User: The target is a Planctomycetia protein containing a type II secretion system GspG C-terminal domain, and the binder is a nanobody.

Target sequence: MLLLLAVSPGCNKYDYVLAQTNNLRAISLACQLYHSSYGTYPEELIEPELAPFLGGDFTLLVDEWGNSVNYQVTEKGFVLSSPGPDGESGTDDDIHMTHPEPDQ

Starting nanobody: QVQLVESGGGLVRPGGSLRLSCAASGSISVIMRFGWYRQAPGKQRELVARITVKGRTDYADSVKGRFTISRDNAKNAVYLQMNSLKPEDTAVYYCNARVLGRTDVDYWGQGTQVTVSS

Folding the sequences together gives this model.
């Protein structure tokens, strides 16, 4: 008996969120590798020196909705965020990632 | 500085097809997304279709199944294949590009007229 696969609009929504979360993880890893190499975090994501850790692919700096990923260096690390579908930071659809995580 | 030039508009009968093209030129880092917008007289400009550099697409409900957006990253160009055209599709169609930078910048073309009339 073949398994019936149903696709719904809710599955597509989760795919975008998961994809964007994985995108932020890739950028976070690149920034951590940069830190291991240079002793500091990058000041901005568009630095040429970060490119090797991104695999030379600056399209990784673009969120799933075609906006740039936000980045801010902190005293201990950095914060990454995606503005989400509305392109606006600080709204309900933002996706954030902090390194190191606050509860470490 | 980026310029966008649309082409391919015209007059077509209902049920017909047109293909719009938009070419970007200038100093271009990464075009994070292209969009096609349209504006009929007396109405607000509305999103028709959008495509990101990663190839993800979004369409207005009124055009789903009839219009297809595509892009050619090597040529910095975006296309809109419009099939099964209706009088309601009559509008000026505008190309939009959002370009990666320290501050992201939107660029707009001057528009191309599409008229669907019997």
């Amino acid at each position: 008996m073949l398994l019936l696969l149903a696709v719904s609009p809710g599955c597509n929504k989760y795919d975008y969120v998961l994809a964007q979360t994985n995108n932020l993880r890739a950028i976070s890893l690149a920034c951590q590798l940069y830190h291991s190499s240079y002793g500091t975090y990058p000041e901005e994501l568009i630095e040429p020196e970060l490119a090797p850790f991104l695999g030379g692919d600056f399209t990784l700096l673009v969120d799933e909705w075609g906006n740039s990923v936000n980045y801010q260096v902190t005293e201990k690390g950095f914060v990454l965020s995606s503005p989400g579908p509305d392109g606006e930071s600080g709204t309900d659809d933002d996706i954030h990632m902090t390194h190191p995580e606050p509860d470490q | 500085q980026v310029q966008l030039v649309e082409s391919g508009g015209g007059l077509v009968r209902p049920g017909g097809s047109l293909r719009l093209s938009c070419a970007a030129s200038g100093s271009i880092s990464v075009i994070m997304r292209f969009g096609w917008y349209r504006q009929a007289p007396g109405k607000q400009r509305e999103l028709v279709a959008r495509i990101t550099v990663k190839g993800r697409t979004d369409y207005a409900d009124s055009v789903k199944g009839r219009f297809t957006i595509s892009r050619d990253n090597a040529k910095n160009a975006v296309y809109l294949q419009m099939n099964s055209l209706k009088p309601e599709d009559t509008a000026v169609y505008y190309c939009n590009a959002r370009v990666l930078g320290r501050t992201d910048v939107d660029y707009w073309g001057q528009g191309t007229q599409v008229t669907v009339s019997s």

What does the binding site look like?

Reply: It centres on target residues Phe58 to Ser68, which run from a helix into a loop and offer hydrophobic side chains, exposed backbone and the acidic Glu64. The target's Glu44 also takes part. Numbering is sequential along each chain and follows no antibody scheme. Every structure, gain, loss and neutral result here is a computational estimate rather than a measurement.

User: In the binder's CDR3, Leu100 grazes target Phe58 and Ser68, and Asp104 hydrogen-bonds to that serine. What does Leu100His/Asp104Glu do to the interaction?

Reply: It is predicted to loosen it. His100 rests on target Leu61, while Glu104 bonds to both the side chain and backbone of target Ser68. These contacts don't explain the loss, and the starting design remains the parent.

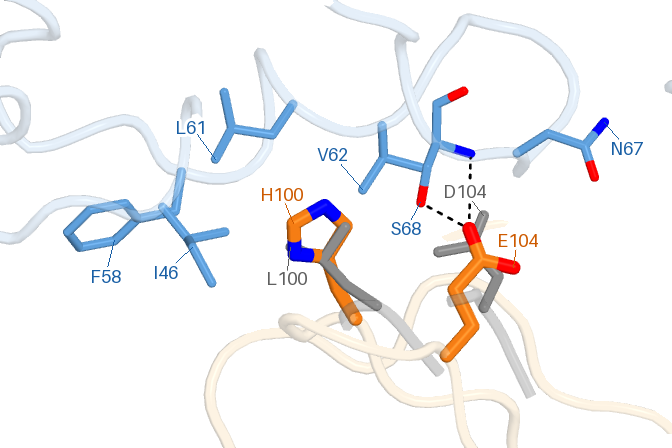
Leu100His/Asp104Glu near target Leu61 and Ser68, with old side chains gray, new ones orange and target residues blue. These views use one predicted model apiece and draw its polar contacts as dashes; the description keeps to bonds found in a majority of the models.

User: What is Asp104Gln alone, at that same Ser68 contact, likely to do to binding?

Reply: Nothing notable is predicted, so the parent stays. Gln104 bonds to the backbone of target Ser68, although binder Arg33 loses its bonds to target Gly66 and Asn67. A negative charge seems dispensable at 104.

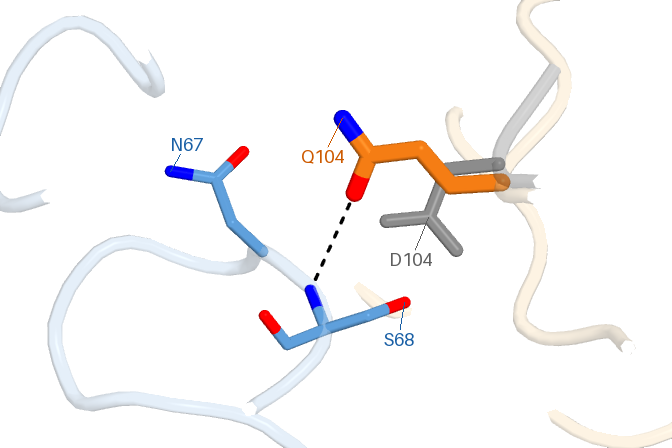
Asp104Gln beside target Asn67 and Ser68.

User: Imagine Asp58Ser/Asp104Phe, which changes the same position along with CDR2's Asp58, a residue with no lasting target contact. How would affinity compare?

Reply: Predicted affinity is far lower than the parent's, and no reliable bound arrangement emerges. Phenylalanine's side chain cannot hydrogen-bond to target Ser68, a plausible cause, though this design doesn't separate the two mutations.

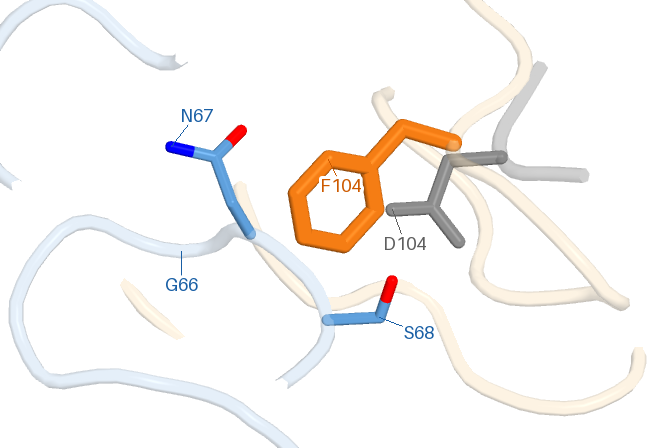
Asp104Phe laid onto the parent's pose, near target Gly66, Asn67 and Ser68.

User: Thr52 in CDR2 lies against target Trp65 and Gly66. Is the Thr52Val design a poorer binder than the parent?

Reply: No, it is predicted to bind better and becomes the parent. Valine keeps both contacts. It has nearly threonine's shape, with a methyl replacing the hydroxyl, which probably suits the nonpolar surface of the tryptophan.

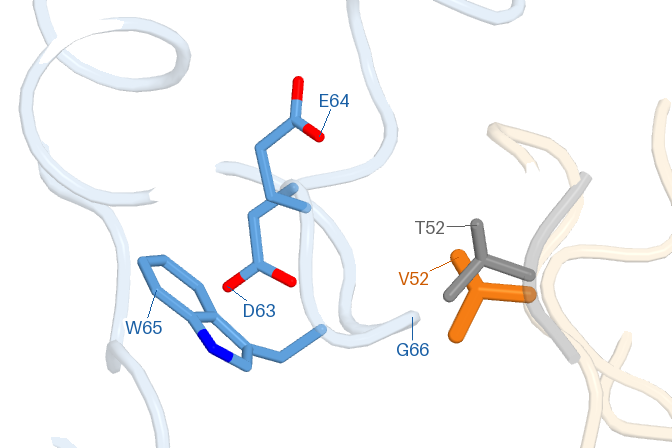
Thr52Val against target Trp65 and Gly66.

User: Binder Val52 now occupies that spot, and Leu100 touches target Leu61. How does Val52Asn/Leu100Met alter recognition?

Reply: Modelled recognition is about unchanged, and the parent stays. Asn52 keeps target Gly66 but loses Trp65, while Met100 spreads across target Ile46, Leu61, Val62 and Ser68. A gain at 100 may offset a loss at 52.

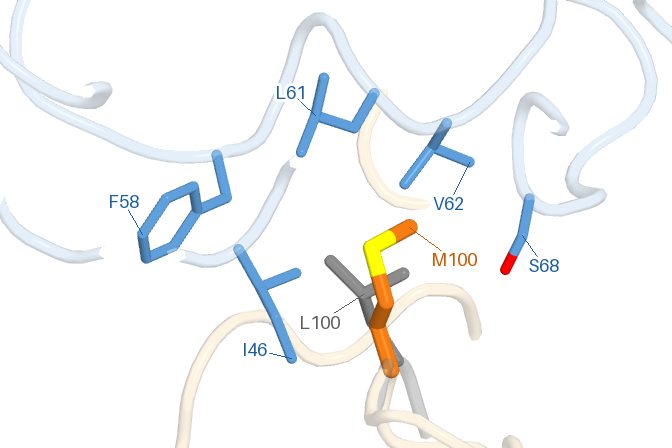
Leu100Met among target Ile46, Leu61, Val62 and Ser68.

User: Say what Asp104Leu, replacing the hydrogen-bond partner of target Ser68, does to the interaction.

Reply: It greatly loosens the predicted interaction, leaving no dependable model of the complex. Since glutamine is tolerated and the phenylalanine design also fares badly, position 104 appears to need a polar side chain that can hydrogen-bond.

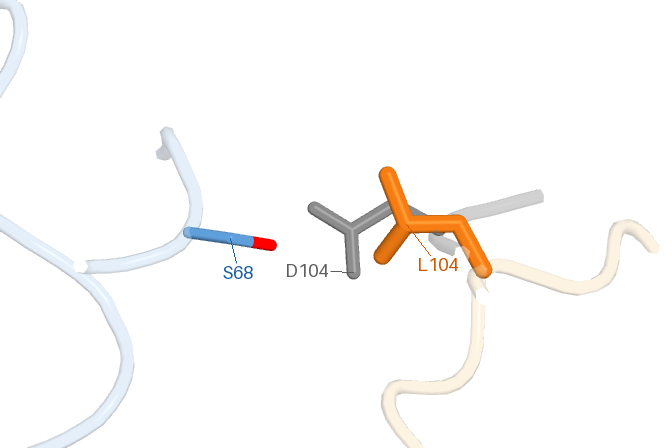
Asp104Leu next to target Ser68.

User: Val30 in CDR1 contacts target Phe58, and Arg56 in CDR2 leans on target Trp65. What is Val30Leu/Arg56Trp likely to do to binding?

Reply: It is expected to diminish it. Trp56 still meets target Trp65, but Leu30 only skims target Phe58 and Val62, and binder Arg33 loses its bond to the target's Gly66 backbone. The bulkier pair may fit less snugly.

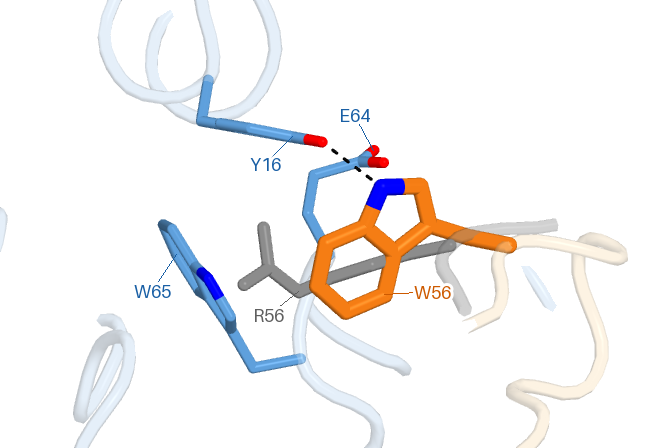
Arg56Trp near target Tyr16, Glu64 and Trp65.

User: Ser29 in CDR1 has no consistent partner. Lys54 in CDR2 bonds to the target's Val62 backbone and forms a salt bridge with its Glu64. How would affinity compare with Ser29Ile/Lys54Arg?

Reply: Computed affinity is higher, making this the parent. Ile29 reaches target Phe58. Arg54 keeps lysine's contacts, touches target Leu60 and bonds to the backbone of target Thr59. Either the added hydrophobic contact or arginine's wider array of hydrogen-bond donors could be responsible.

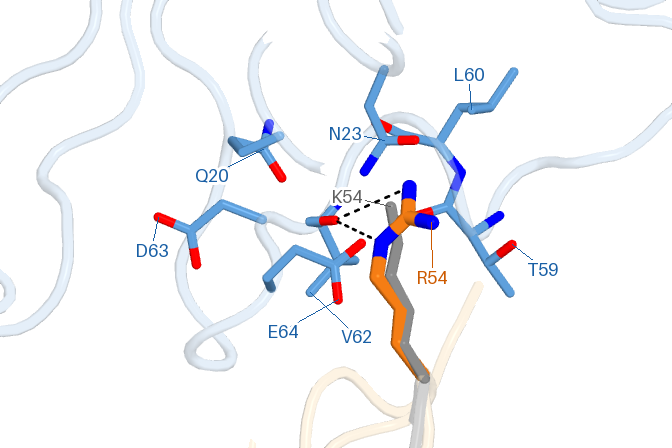
Lys54Arg among target Thr59, Leu60, Val62 and Glu64.

User: Arg33 in CDR1 bonds to target Asn67 and the Gly66 backbone, while binder Arg56 lies against target Tyr16 and Trp65. Is Arg33Tyr/Arg56Met a poorer binder?

Reply: No, it is predicted to be a better one, and both mutations carry forward. Tyr33 covers target Gly66, and Met56 retains both aromatic partners. Binder Arg50 gains a bond to the target's Trp65 backbone. Binder Arg54 trades its bond to target Val62 for one to Asn23 and also meets target Asp63. Uncharged side chains may suit this patch, though neither mutation can take sole credit.

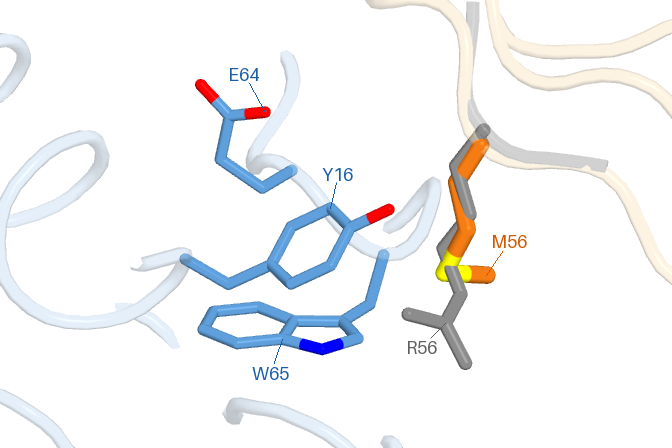
Arg56Met beside target Tyr16 and Trp65.

User: With binder Tyr33 on target Gly66 and CDR2's Arg50 making that backbone bond, how does Tyr33Phe/Arg50Lys alter recognition?

Reply: Predicted recognition is much the same, so the parent is kept. Phe33 still covers target Gly66, while Lys50 only brushes target Trp65. Neither the tyrosine hydroxyl nor the arginine's bond looks essential.

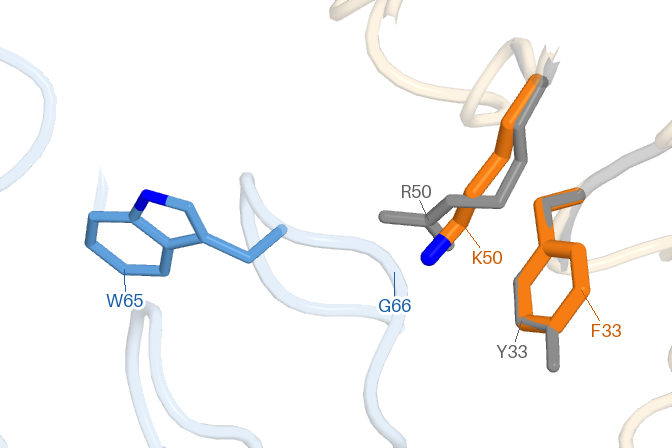
Tyr33Phe/Arg50Lys by target Trp65 and Gly66.

User: Val53 in CDR2 sits on target Thr59 and Val62, and neighbouring Arg54 engages target Asn23, Thr59, Asp63 and Glu64. What does Val53Phe/Arg54Glu do to the interaction?

Reply: It sharply loosens the modelled interaction. Phe53 keeps valine's partners, but Glu54 loses arginine's bonds and puts a negative charge near target Glu64. Repulsion in place of a salt bridge is the likely problem, though the larger Phe53 may contribute.

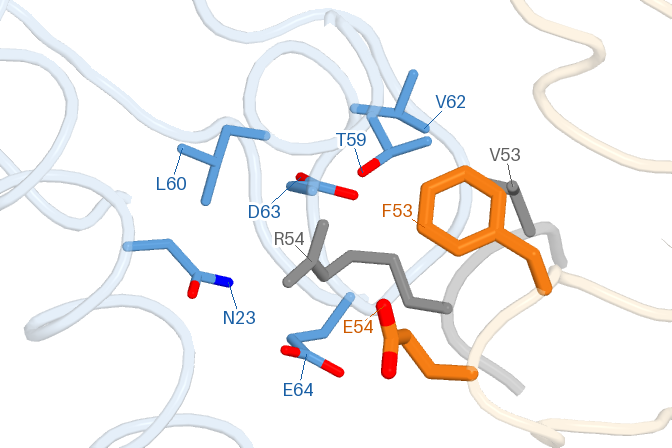
Val53Phe/Arg54Glu near target Thr59, Val62 and Glu64.

User: Binder Ile29 rests against target Phe58. What is Ile29Thr likely to do to binding?

Reply: Little change is expected, and the parent stands. Thr29 makes no persistent contact, so packing against target Phe58 from this position seems optional.

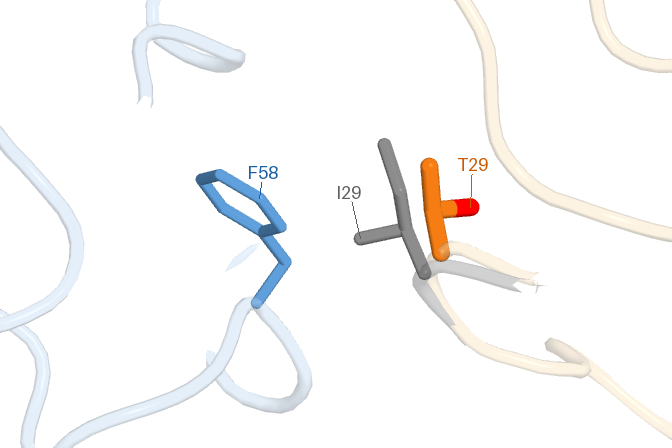
Ile29Thr beside target Phe58.

User: Imagine only Arg54Lys, reverting the residue that bonds to target Asn23, Thr59 and Glu64. How would affinity compare?

Reply: Predicted affinity is comparable, and Arg54 stays. Lys54 bonds to the target backbone at Thr59 and Val62 and touches Glu64, though without a salt bridge. Either positive residue seems to serve. With Ile29Thr also neutral, the earlier gain from Ser29Ile/Lys54Arg can't be assigned to either half.

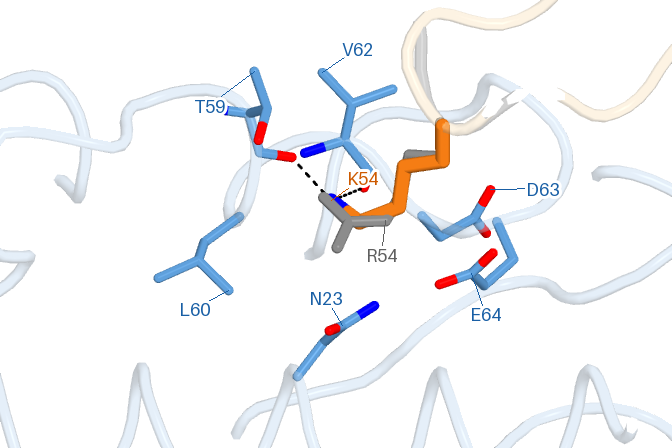
Arg54Lys among target Asn23, Thr59, Val62 and Glu64.

User: Binder Val52 contacts target Trp65 and Gly66, and Met56 contacts target Tyr16 and Trp65. Is Val52His/Met56Val a poorer binder than the parent?

Reply: Yes, it is predicted to be far poorer. His52 bonds to the target backbone at Asp63 and Gly66, and Val56 merely grazes target Leu2. Neither lies against target Trp65, and binder Arg50 loses its bond there. The new hydrogen bonds apparently cannot replace the packing around that tryptophan.

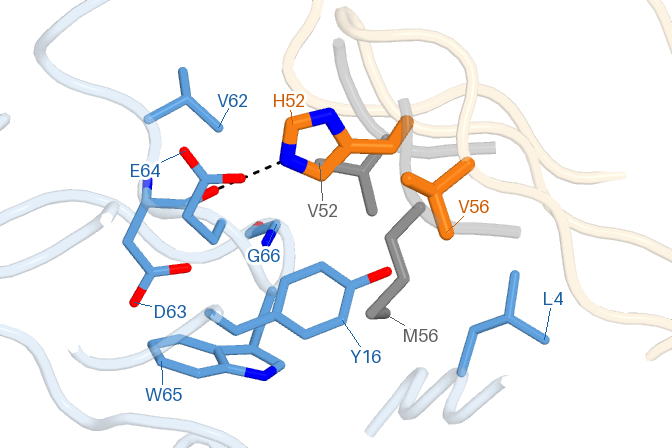
Val52His/Met56Val near target Tyr16, Asp63, Trp65 and Gly66.

User: In CDR3, Leu100 nestles against target Ile46 and Leu61, and Gly101 just reaches that isoleucine. How does Leu100Phe/Gly101Glu alter recognition?

Reply: Computed recognition worsens. Phe100 keeps leucine's partners and adds target Ser68, Glu101 finds no stable partner, and binder Arg102 loses its packing against target Glu44. Replacing a flexible glycine may strain the loop, or the added acid may disagree with an acidic target.

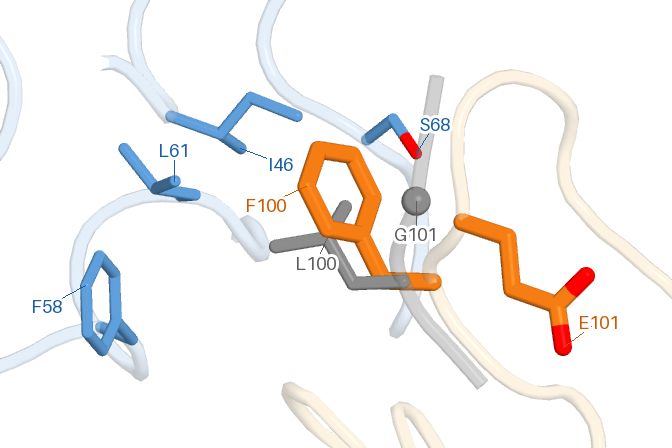
Leu100Phe/Gly101Glu by target Ile46, Leu61 and Ser68.

User: Met32 in CDR1 touches target Val62, Asn67 and Ser68, and binder Arg54 still bonds to target Asn23, Thr59 and Glu64. Say what Met32Leu/Arg54Tyr does to the interaction.

Reply: It is predicted to loosen it. Leu32 keeps methionine's partners and adds target Gly66. Tyr54 bonds to the target backbone at Thr59 and Val62 but lacks the Asn23 bond and the salt bridge. Losing the positive charge is a plausible cause, although it isn't isolated.

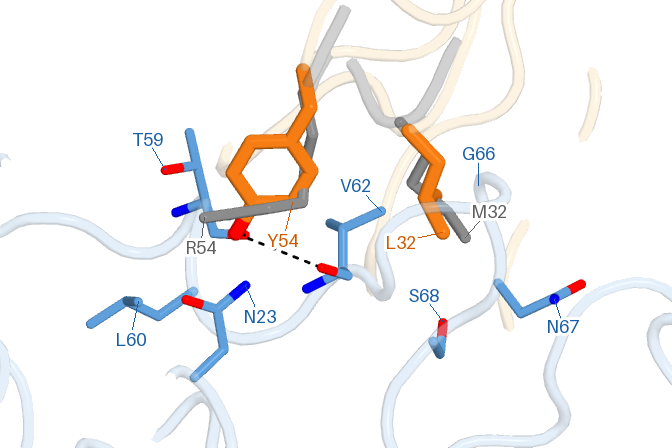
Met32Leu/Arg54Tyr among target Asn23, Thr59, Val62 and Asn67.

User: Binder Val52 sits on target Trp65 and Gly66, while CDR3's Arg102 touches target Ile46 and forms a salt bridge with Glu44. How would affinity compare with Val52Ser/Arg102Lys?

Reply: Expected affinity is lower than the parent's. Ser52 scarcely reaches target Gly66, and Lys102 touches target Glu44 without the salt bridge. Binder Tyr33 and Arg50 also lose their contacts with the target loop. Either mutation could account for the decline.

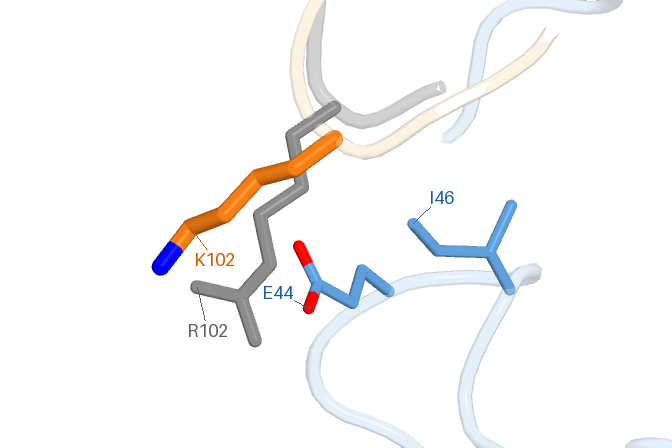
Arg102Lys beside target Glu44 and Ile46.

User: Which design is best overall?

Reply: The one carrying Ser29Ile/Arg33Tyr/Thr52Val/Lys54Arg/Arg56Met. It is predicted to bind far better than the start, and its interface is modelled with confidence.

Final sequence: QVQLVESGGGLVRPGGSLRLSCAASGSIIVIMYFGWYRQAPGKQRELVARIVVRGMTDYADSVKGRFTISRDNAKNAVYLQMNSLKPEDTAVYYCNARVLGRTDVDYWGQGTQVTVSS

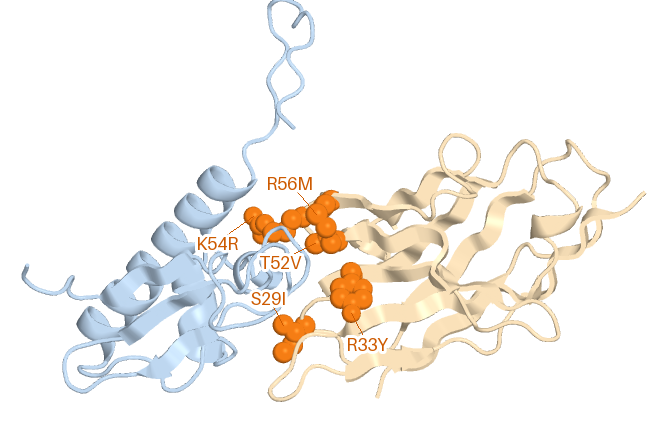
The whole final complex, with the target pale blue, the binder pale orange and side chains that differ from the start as orange spheres.

User: What does this target want from a binder?

Reply: The predictions favor nonpolar packing around target Tyr16, Trp65 and Gly66. On the binder, that means valine at 52, the only gain traced to a single mutation, with methionine at 56 and an aromatic ring at 33. They also favor arginine or lysine at 54, facing target Glu64, and a hydrogen-bonding aspartate or glutamine at 104, facing target Ser68.

Binder Val30, Met32, Val53 and Leu100 cover the surface around target Phe58, Leu61 and Val62, and binder Arg102 pairs with target Glu44, though their individual worth is uncertain. Binder positions 29 and 50 look more forgiving.

The clearest thing to avoid is a hydrophobic residue at 104. On the weaker evidence of paired mutations, the predictions also disfavor giving up the positive charge at 54, especially for an acid, abandoning target Trp65 from both 52 and 56, and adding bulk at 30 and 56 or at 100 and 101.